The target was an HPr domain-containing protein from Eubacteriales, represented by this sequence: MISVKIRIDSVDKVKKFSSIITKENLNCELVEGVYILDAKSIMGIFSLDLTKPIQLNIHSDDKEILNKLQDFIVNE

The starting binder was a nanobody (VHH) of 116 residues: QLQLVESGGGLVQAGGSMRLSCAASGSISGYIYGWHRQAPGKQRELVAAIYDTRPLYDDSVKGRFTISRDNTKNTVYLQMNSLKVEDTAVYYCARFGFDSNEPNYWGQGTQVTVSS

Folding the sequences together gives this model.
């Protein structure tokens, strides 16, 4: 499992992020406090506080997926 | 069956302001509402969305457009300031379904034309 922080603070970023997650059929989740949400759910994404970095858990060992998500990944 | 009716569109000079309204026939509480636009020859694109009190914008309109809602009037608003010619489009109000990444209800649209 790969865990990174992402920032998706515009509708364009949400759409691009969602497109990548769906196209690659990634098994991943967004974490906000105690809430764990399927990253493919648009209603779930919009329910989060998108003004802050959000933890993304990717259930894959393939680190090359991080290259596809590099535009969203942030360092604390 | 939910009905969405947009109003407030028209002709405006560049740099001007305009407010669009979207009147819903039922409660808007608990749903994501969005304003989409379609310029001539382009795909329909989401420019602003609101869930509860949390707005989100496309980068091209951030700082110029403000989405808001009034649950007591079942109305969603788009305040458009500092309008540019490239903002010319048909603007659509839409509601997202709970299990869909696409809106499942659309209004008929209102034309916004920004002249130089």
């Amino acid at each position: 499992m790969i865990s990174v922080k992402i920032r998706i603070d515009s509708v364009d970023k949400v759409k691009k992020f969602s497109s990548i997650i769906t196209k690659e059929n990634l098994n991943c989740e967004l974490v906000e406090g105690v809430y764990i949400l399927d990253a493919k759910s648009i209603m779930g994404i919009f329910s989060l506080d998108l003004t802050k970095p959000i933890q993304l858990n990717i259930h894959s060992d393939d680190k090359e997926i991080l290259n596809k998500l590099q535009d969203f990944i942030v360092n604390e | 069956q939910l009905q969405l009716v947009e109003s407030g569109g028209g002709l405006v000079q560049a740099g001007g302001s305009m407010r669009l309204s979207c009147a819903a026939s039922g409660s808007i509480s608990g749903y994501i509402y969005g304003w989409h636009r379609q310029a001539p020859g382009k795909q329909r694109e989401l420019v602003a969305a609101i869930y509860d009190t949390r707005p989100l914008y496309d980068d091209s309109v951030k700082g110029r457009f403000t989405i808001s809602r009034d649950n007591t009037k079942n109305t969603v608003y788009l305040q458009m300031n500092s309008l540019k010619v490239e903002d010319t489009a048909v603007y659509y109000c839409a509601r997202f379904g709970f299990d869909s990444n696409e809106p499942n209800y659309w209004g008929q649209g209102t034309q916004v034309t920004v002249s130089s």

The site combined helix and loop residues of the target. Val11, Ile42, Met43 and Phe46 offered a hydrophobic surface, accompanied by the loop stretches Ile8 to Ser10 and Leu48 to Leu50. In the starting model, the binder's CDR1 and CDR2 gathered around target Phe46, CDR2 also reached both loop stretches, and CDR3 met target Ile42 and Met43. Residues are numbered sequentially along each chain, not by an antibody scheme.

All structures and binding effects described here were predicted by computation, and none was measured at the bench. Each design made one replacement in the template, meaning the best design up to that point, and was compared with it.

The first design, I32Q in CDR1, was a poorer predicted binder than the template. Ile32 had rested against target Met43 and Phe46, whereas with glutamine the binder could not be placed reliably. A polar amide probably made a poor partner for these nonpolar side chains, which offer little in exchange for the water it would give up.

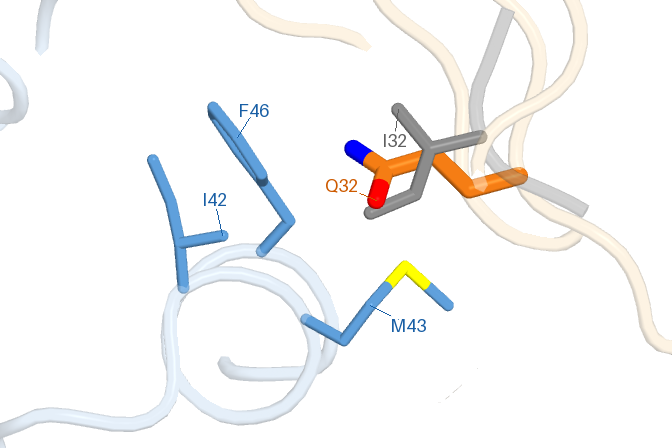
I32Q is shown with the old side chain in gray, the new one in orange, and target Ile42, Met43 and Phe46 in blue. Here and below, any dashes link polar atoms that lie close in one sampled model; the text counts only contacts that most of the models share.

Y51V, in CDR2, also scored below the template. The tyrosine had lain against target Phe46 and Ser47, and the valine design gave no trustworthy arrangement of the complex. Valine is short and branches close to the backbone, so it plausibly could not cover the surface that the flat ring had reached.

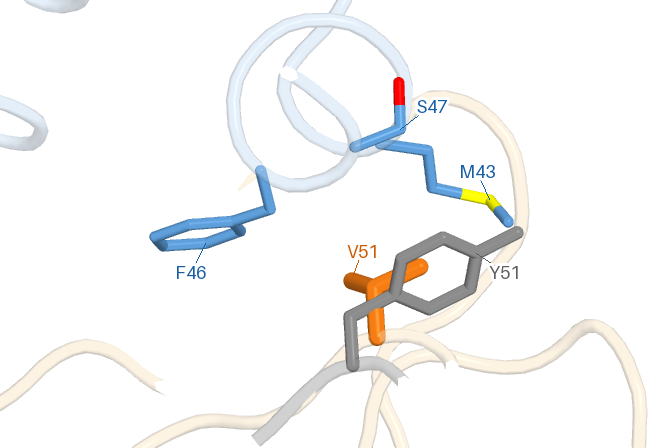
Y51V is shown beside target Met43, Phe46 and Ser47.

The CDR3 replacement F96W brought a predicted gain. Both the old phenylalanine and the new tryptophan only grazed target Ile42, while elsewhere binder Arg54 came to rest against target Leu48. The larger ring may have adjusted how the binder sat, but its own contacts did not explain the improvement. This design became the template, and Trp96 was carried forward.

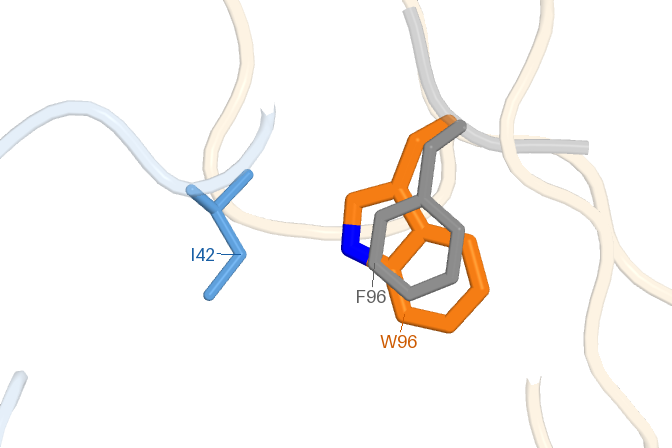
F96W is shown with target Ile42.

Y51D was strongly disfavored by the calculation. In the new template, binder Tyr51 touched target Met43 as well as Phe46 and Ser47, but with aspartate no dependable binding geometry emerged. The replacement removed the ring and put a negative charge beside hydrophobic side chains. The cost of shielding that charge from water may explain why the loss was so large.

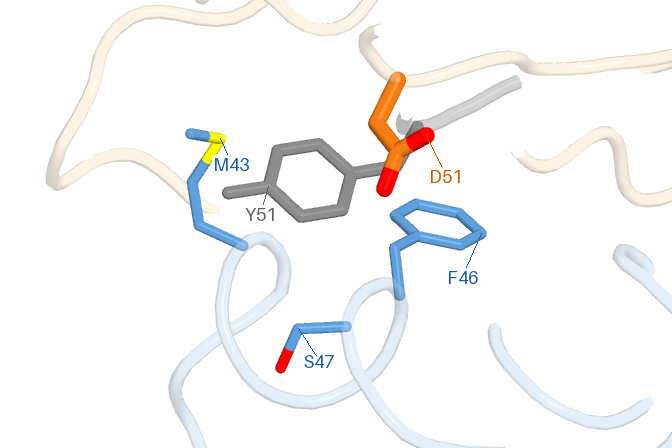
Y51D appears alongside target Met43, Phe46 and Ser47.

With N101D in CDR3, predicted binding was reduced. Asn101 had leaned on target Ile42 and formed a hydrogen bond with its backbone; aspartate kept the contact but lost the bond. The two side chains have nearly the same shape, yet only asparagine has an amide that can donate a hydrogen bond, which was probably the feature that mattered.

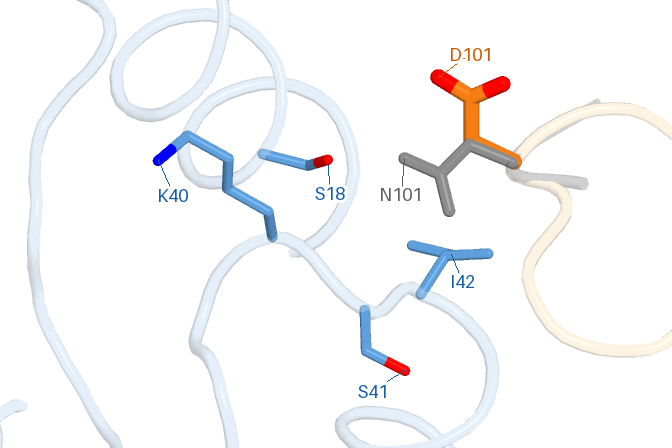
N101D is shown with target Ser18, Lys40, Ser41 and Ile42.

R54I, in CDR2, produced a large predicted loss. Arg54 had hydrogen-bonded to the backbone of target Ser47 and lain against target Leu48, and the isoleucine design could not be positioned with confidence. Arginine carries hydrogen-bond donors at the end of a long, flexible chain. Isoleucine has neither the donors nor the reach, and both were probably useful along this target loop.

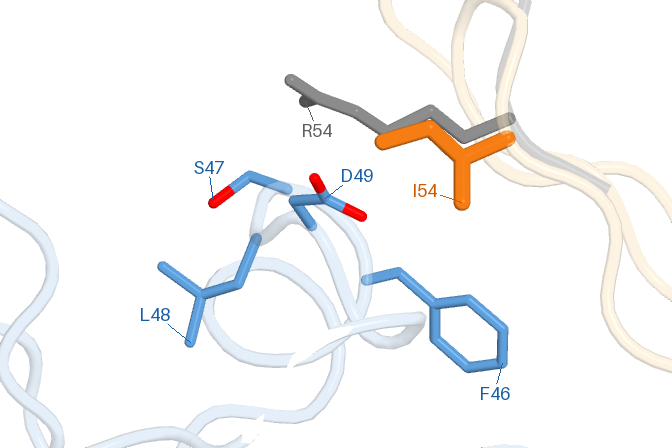
R54I is drawn with target Phe46, Ser47, Leu48 and Asp49.

The design carrying G97F in CDR3 scored below the template. Neither glycine nor phenylalanine made a lasting contact with the target, but binder Tyr51 lost its contact with target Met43. The effect therefore seemed indirect. Glycine permits backbone shapes that other residues resist, and a bulky substitute may have disturbed the loop and its neighbors.

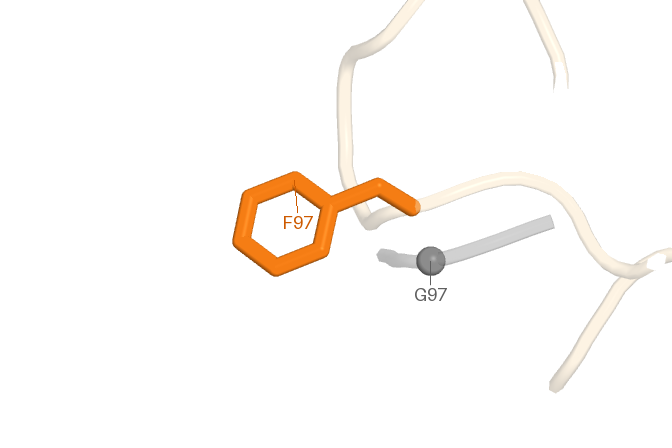
G97F is shown with no target residue close enough to be drawn.

I32V left predicted binding essentially unchanged. Valine, one carbon smaller than isoleucine, still met target Met43 and Phe46. Elsewhere, binder Trp96 gained a contact with target Phe46, while binder Tyr51 lost touch with target Met43 and Phe46. These shifts may have roughly offset each other, and the template kept Ile32.

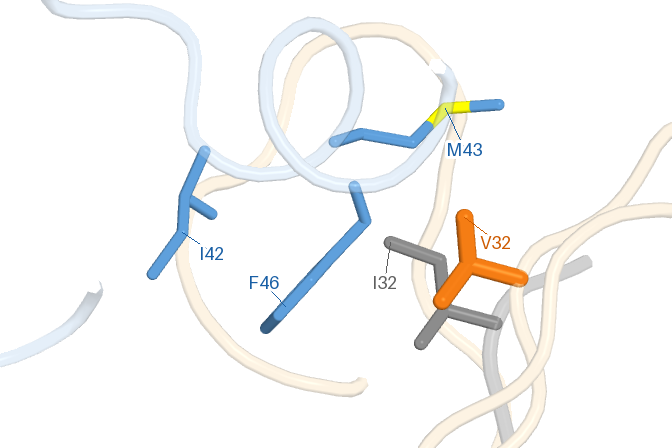
I32V is shown near target Ile42, Met43 and Phe46.

Y51W made a poorer predicted binder. Tryptophan preserved the tyrosine's contacts with target Phe46 and Ser47 but lacked the one with Met43. Being aromatic was apparently not enough. Together with the valine and aspartate designs, this suggested that the position suited the particular size and shape of tyrosine.

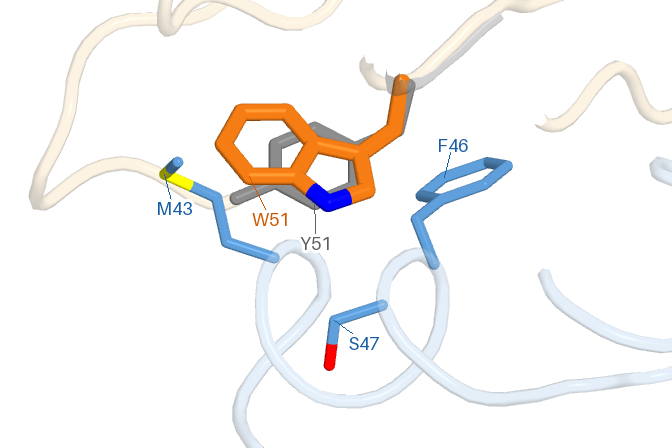
Y51W is drawn beside target Met43, Phe46 and Ser47.

Predicted binding fell sharply with L56F in CDR2. Leu56 had nestled among target Asp9, Ser10, Val11, Val14, Phe46 and Leu50, and the phenylalanine design yielded no convincing complex. Both residues are hydrophobic, so shape was the likelier problem: a space that closely surrounded leucine may have had no room for a wider, rigid ring.

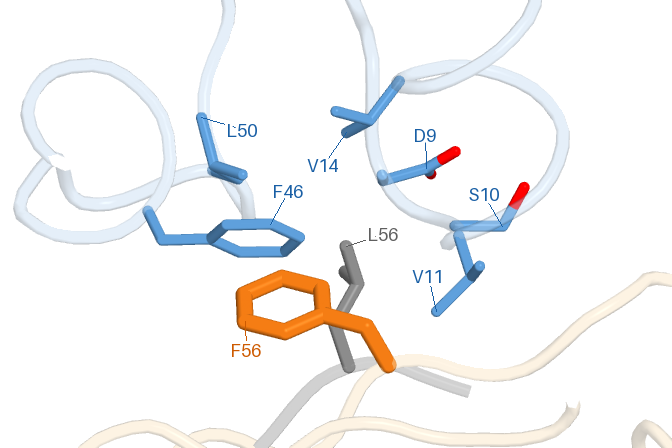
L56F is shown among target Asp9, Ser10, Val11, Val14, Phe46 and Leu50.

I32Y scored far below the template. Where isoleucine had sat against target Met43 and Phe46, tyrosine left the binder's placement uncertain. Its ring may have crowded those residues, and its hydroxyl may have lacked a partner. Tyrosine suited the same target residues from binder position 51, a reminder that fit depends on where a side chain starts and which way it points.

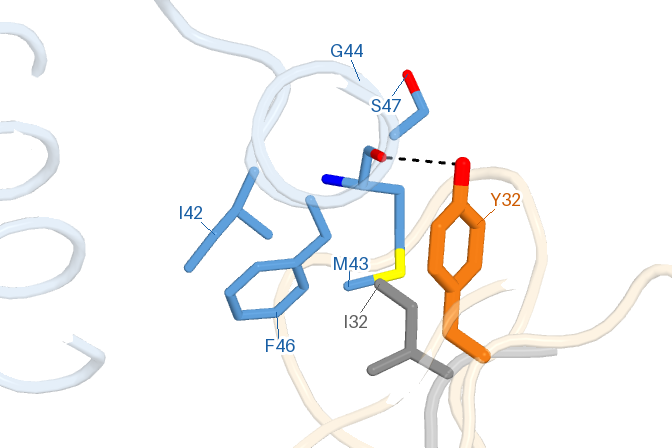
I32Y appears with target Ile42, Met43, Gly44, Phe46 and Ser47.

The calculation rated I32M about level with the template. Methionine maintained the contacts that isoleucine had made with target Met43 and Phe46. Being nonpolar and flexible, it could presumably adapt to the same space. It offered no clear advantage and was not carried forward.

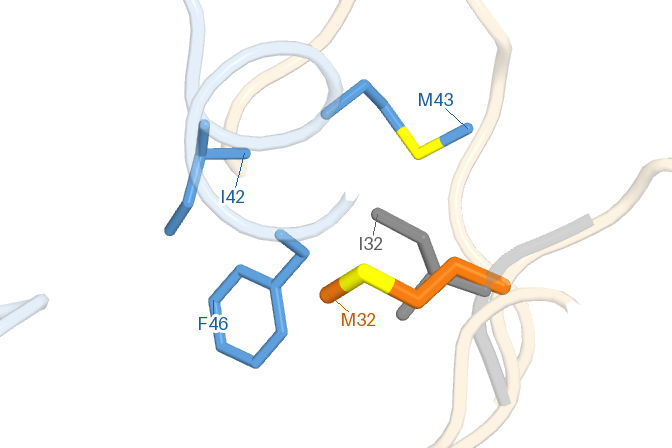
I32M is shown beside target Ile42, Met43 and Phe46.

A49K, in CDR2, gave a much poorer predicted binder. The methyl group of binder Ala49 had touched target Phe46, and with lysine the model settled on no reliable arrangement. When a side chain as short as alanine reaches the target, there is often little spare room. Lysine probably brought both excess bulk and an unpaired charge into that space.

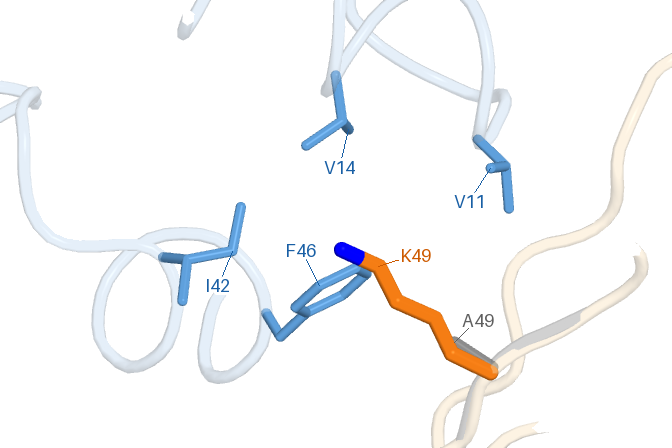
The A49K variant is laid onto the template's pose, with target Val11, Val14, Ile42 and Phe46 drawn.

A large predicted loss followed from I32E. Isoleucine's contacts with target Met43 and Phe46 gave way to a complex too uncertain to interpret. Glutamate resembles methionine in length, so its charge was a likelier cause than its size. The result agreed with the glutamine design in suggesting that this patch tolerated polar groups poorly.

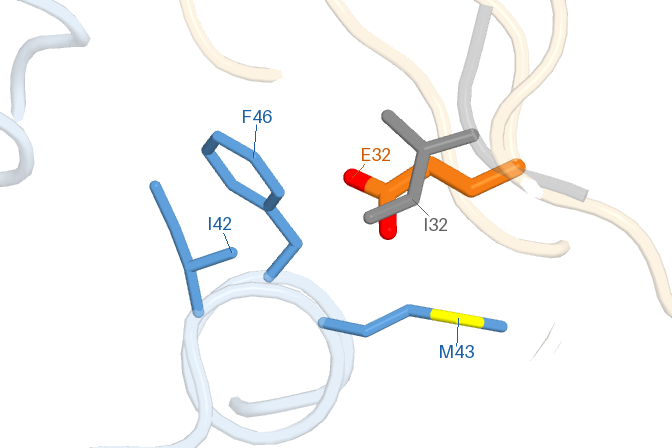
I32E is drawn near target Ile42, Met43 and Phe46.

W96Y was disfavored by the calculation. Tryptophan had brushed target Ile42, whereas tyrosine made no consistent contact with the target. Tryptophan had thus outranked both smaller aromatic residues, perhaps because its broad ring supported the shape of CDR3, although such a faint contact gave little basis for an explanation.

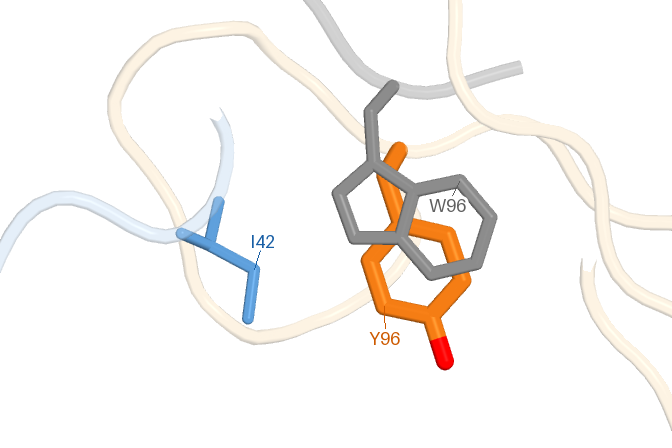
W96Y is shown with target Ile42.

With I32L, predicted binding was greatly improved. Leucine met target Met43 and Phe46 just as isoleucine had, and the binder's framework residue Leu46 gained a contact with target Lys15. Leucine and isoleucine have the same atoms, but leucine branches one carbon farther from the backbone. That shape may have fitted the patch more closely and let the whole binder settle differently. This design became the template, carrying Leu32 along with Trp96.

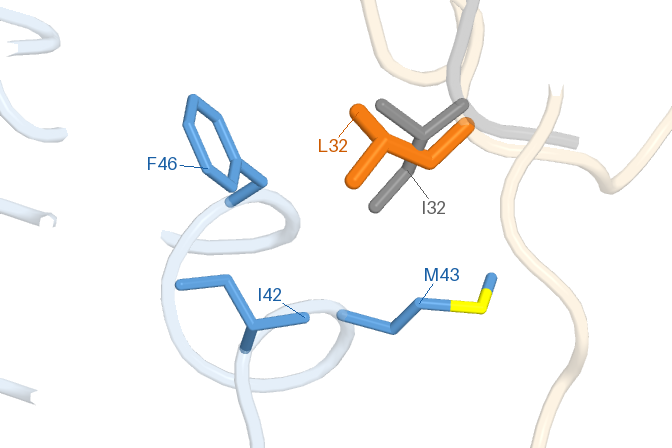
I32L appears beside target Ile42, Met43 and Phe46.

R54V scored below this new template. Here Arg54 lay along target Leu48 and Asp49 and formed a salt bridge with Asp49, while valine held no stable contact with the target. As with isoleucine, a short nonpolar side chain apparently could not supply arginine's reach or polar interactions. The loss was milder than for R54I, but the two designs came from different templates and were not directly comparable.

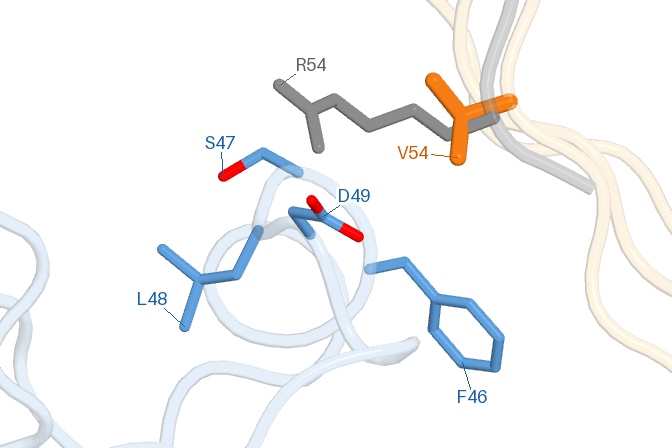
R54V is shown with target Phe46, Ser47, Leu48 and Asp49.

The best design overall combined F96W and I32L. It was a far better predicted binder than the starting nanobody, and its interface was modelled with moderate confidence. Its sequence was: QLQLVESGGGLVQAGGSMRLSCAASGSISGYLYGWHRQAPGKQRELVAAIYDTRPLYDDSVKGRFTISRDNTKNTVYLQMNSLKVEDTAVYYCARWGFDSNEPNYWGQGTQVTVSS

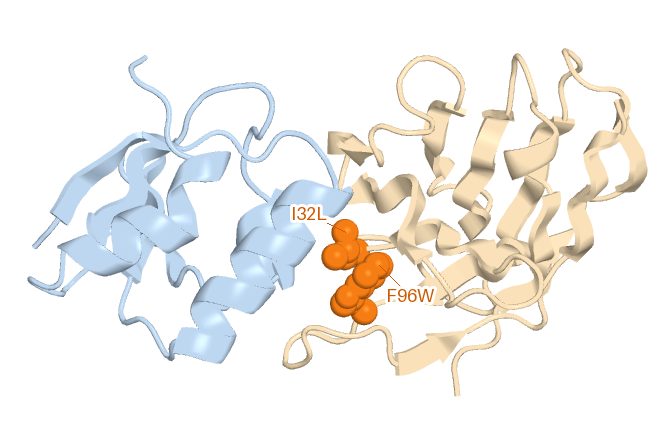
The whole final complex is shown with the target in pale blue, the binder in pale orange, and the side chains that differ from the start as orange spheres.

Taken together, the predictions favored a binder that covered target Met43 and Phe46 with closely fitted, largely nonpolar side chains. Binder position 32 did best with leucine, while isoleucine, valine and methionine were tolerated. Tyrosine was preferred at position 51, the small alanine at 49, and leucine at 56, where it spanned target Val11, Phe46 and Leu50. Tryptophan was favored at binder position 96 and glycine at 97, possibly for their effects on loop shape.

Around that core, the calculation favored polar residues with specific partners: binder Arg54 reaching the target's Ser47 to Asp49 stretch, and binder Asn101 hydrogen-bonding to the backbone of target Lys40 and Ile42. The final model also placed binder Leu46 against target Val11 and Lys15 and binder Phe98 against target Met43, with hydrogen bonds from the backbone of binder Tyr57 to that of target Val11 and from binder Lys62 to the backbone of target Asp9. No replacement tested those contacts, or the like-charge pairing of binder Asp58 with target Asp12.

The predictions weighed most heavily against charge in the hydrophobic core, as tried at binder positions 32, 49 and 51, and against aromatic rings at 32 and 56. They also disfavored a polar amide at 32, a smaller or larger substitute for Tyr51, short nonpolar residues at 54, and the loss of the hydrogen-bond donor at 101.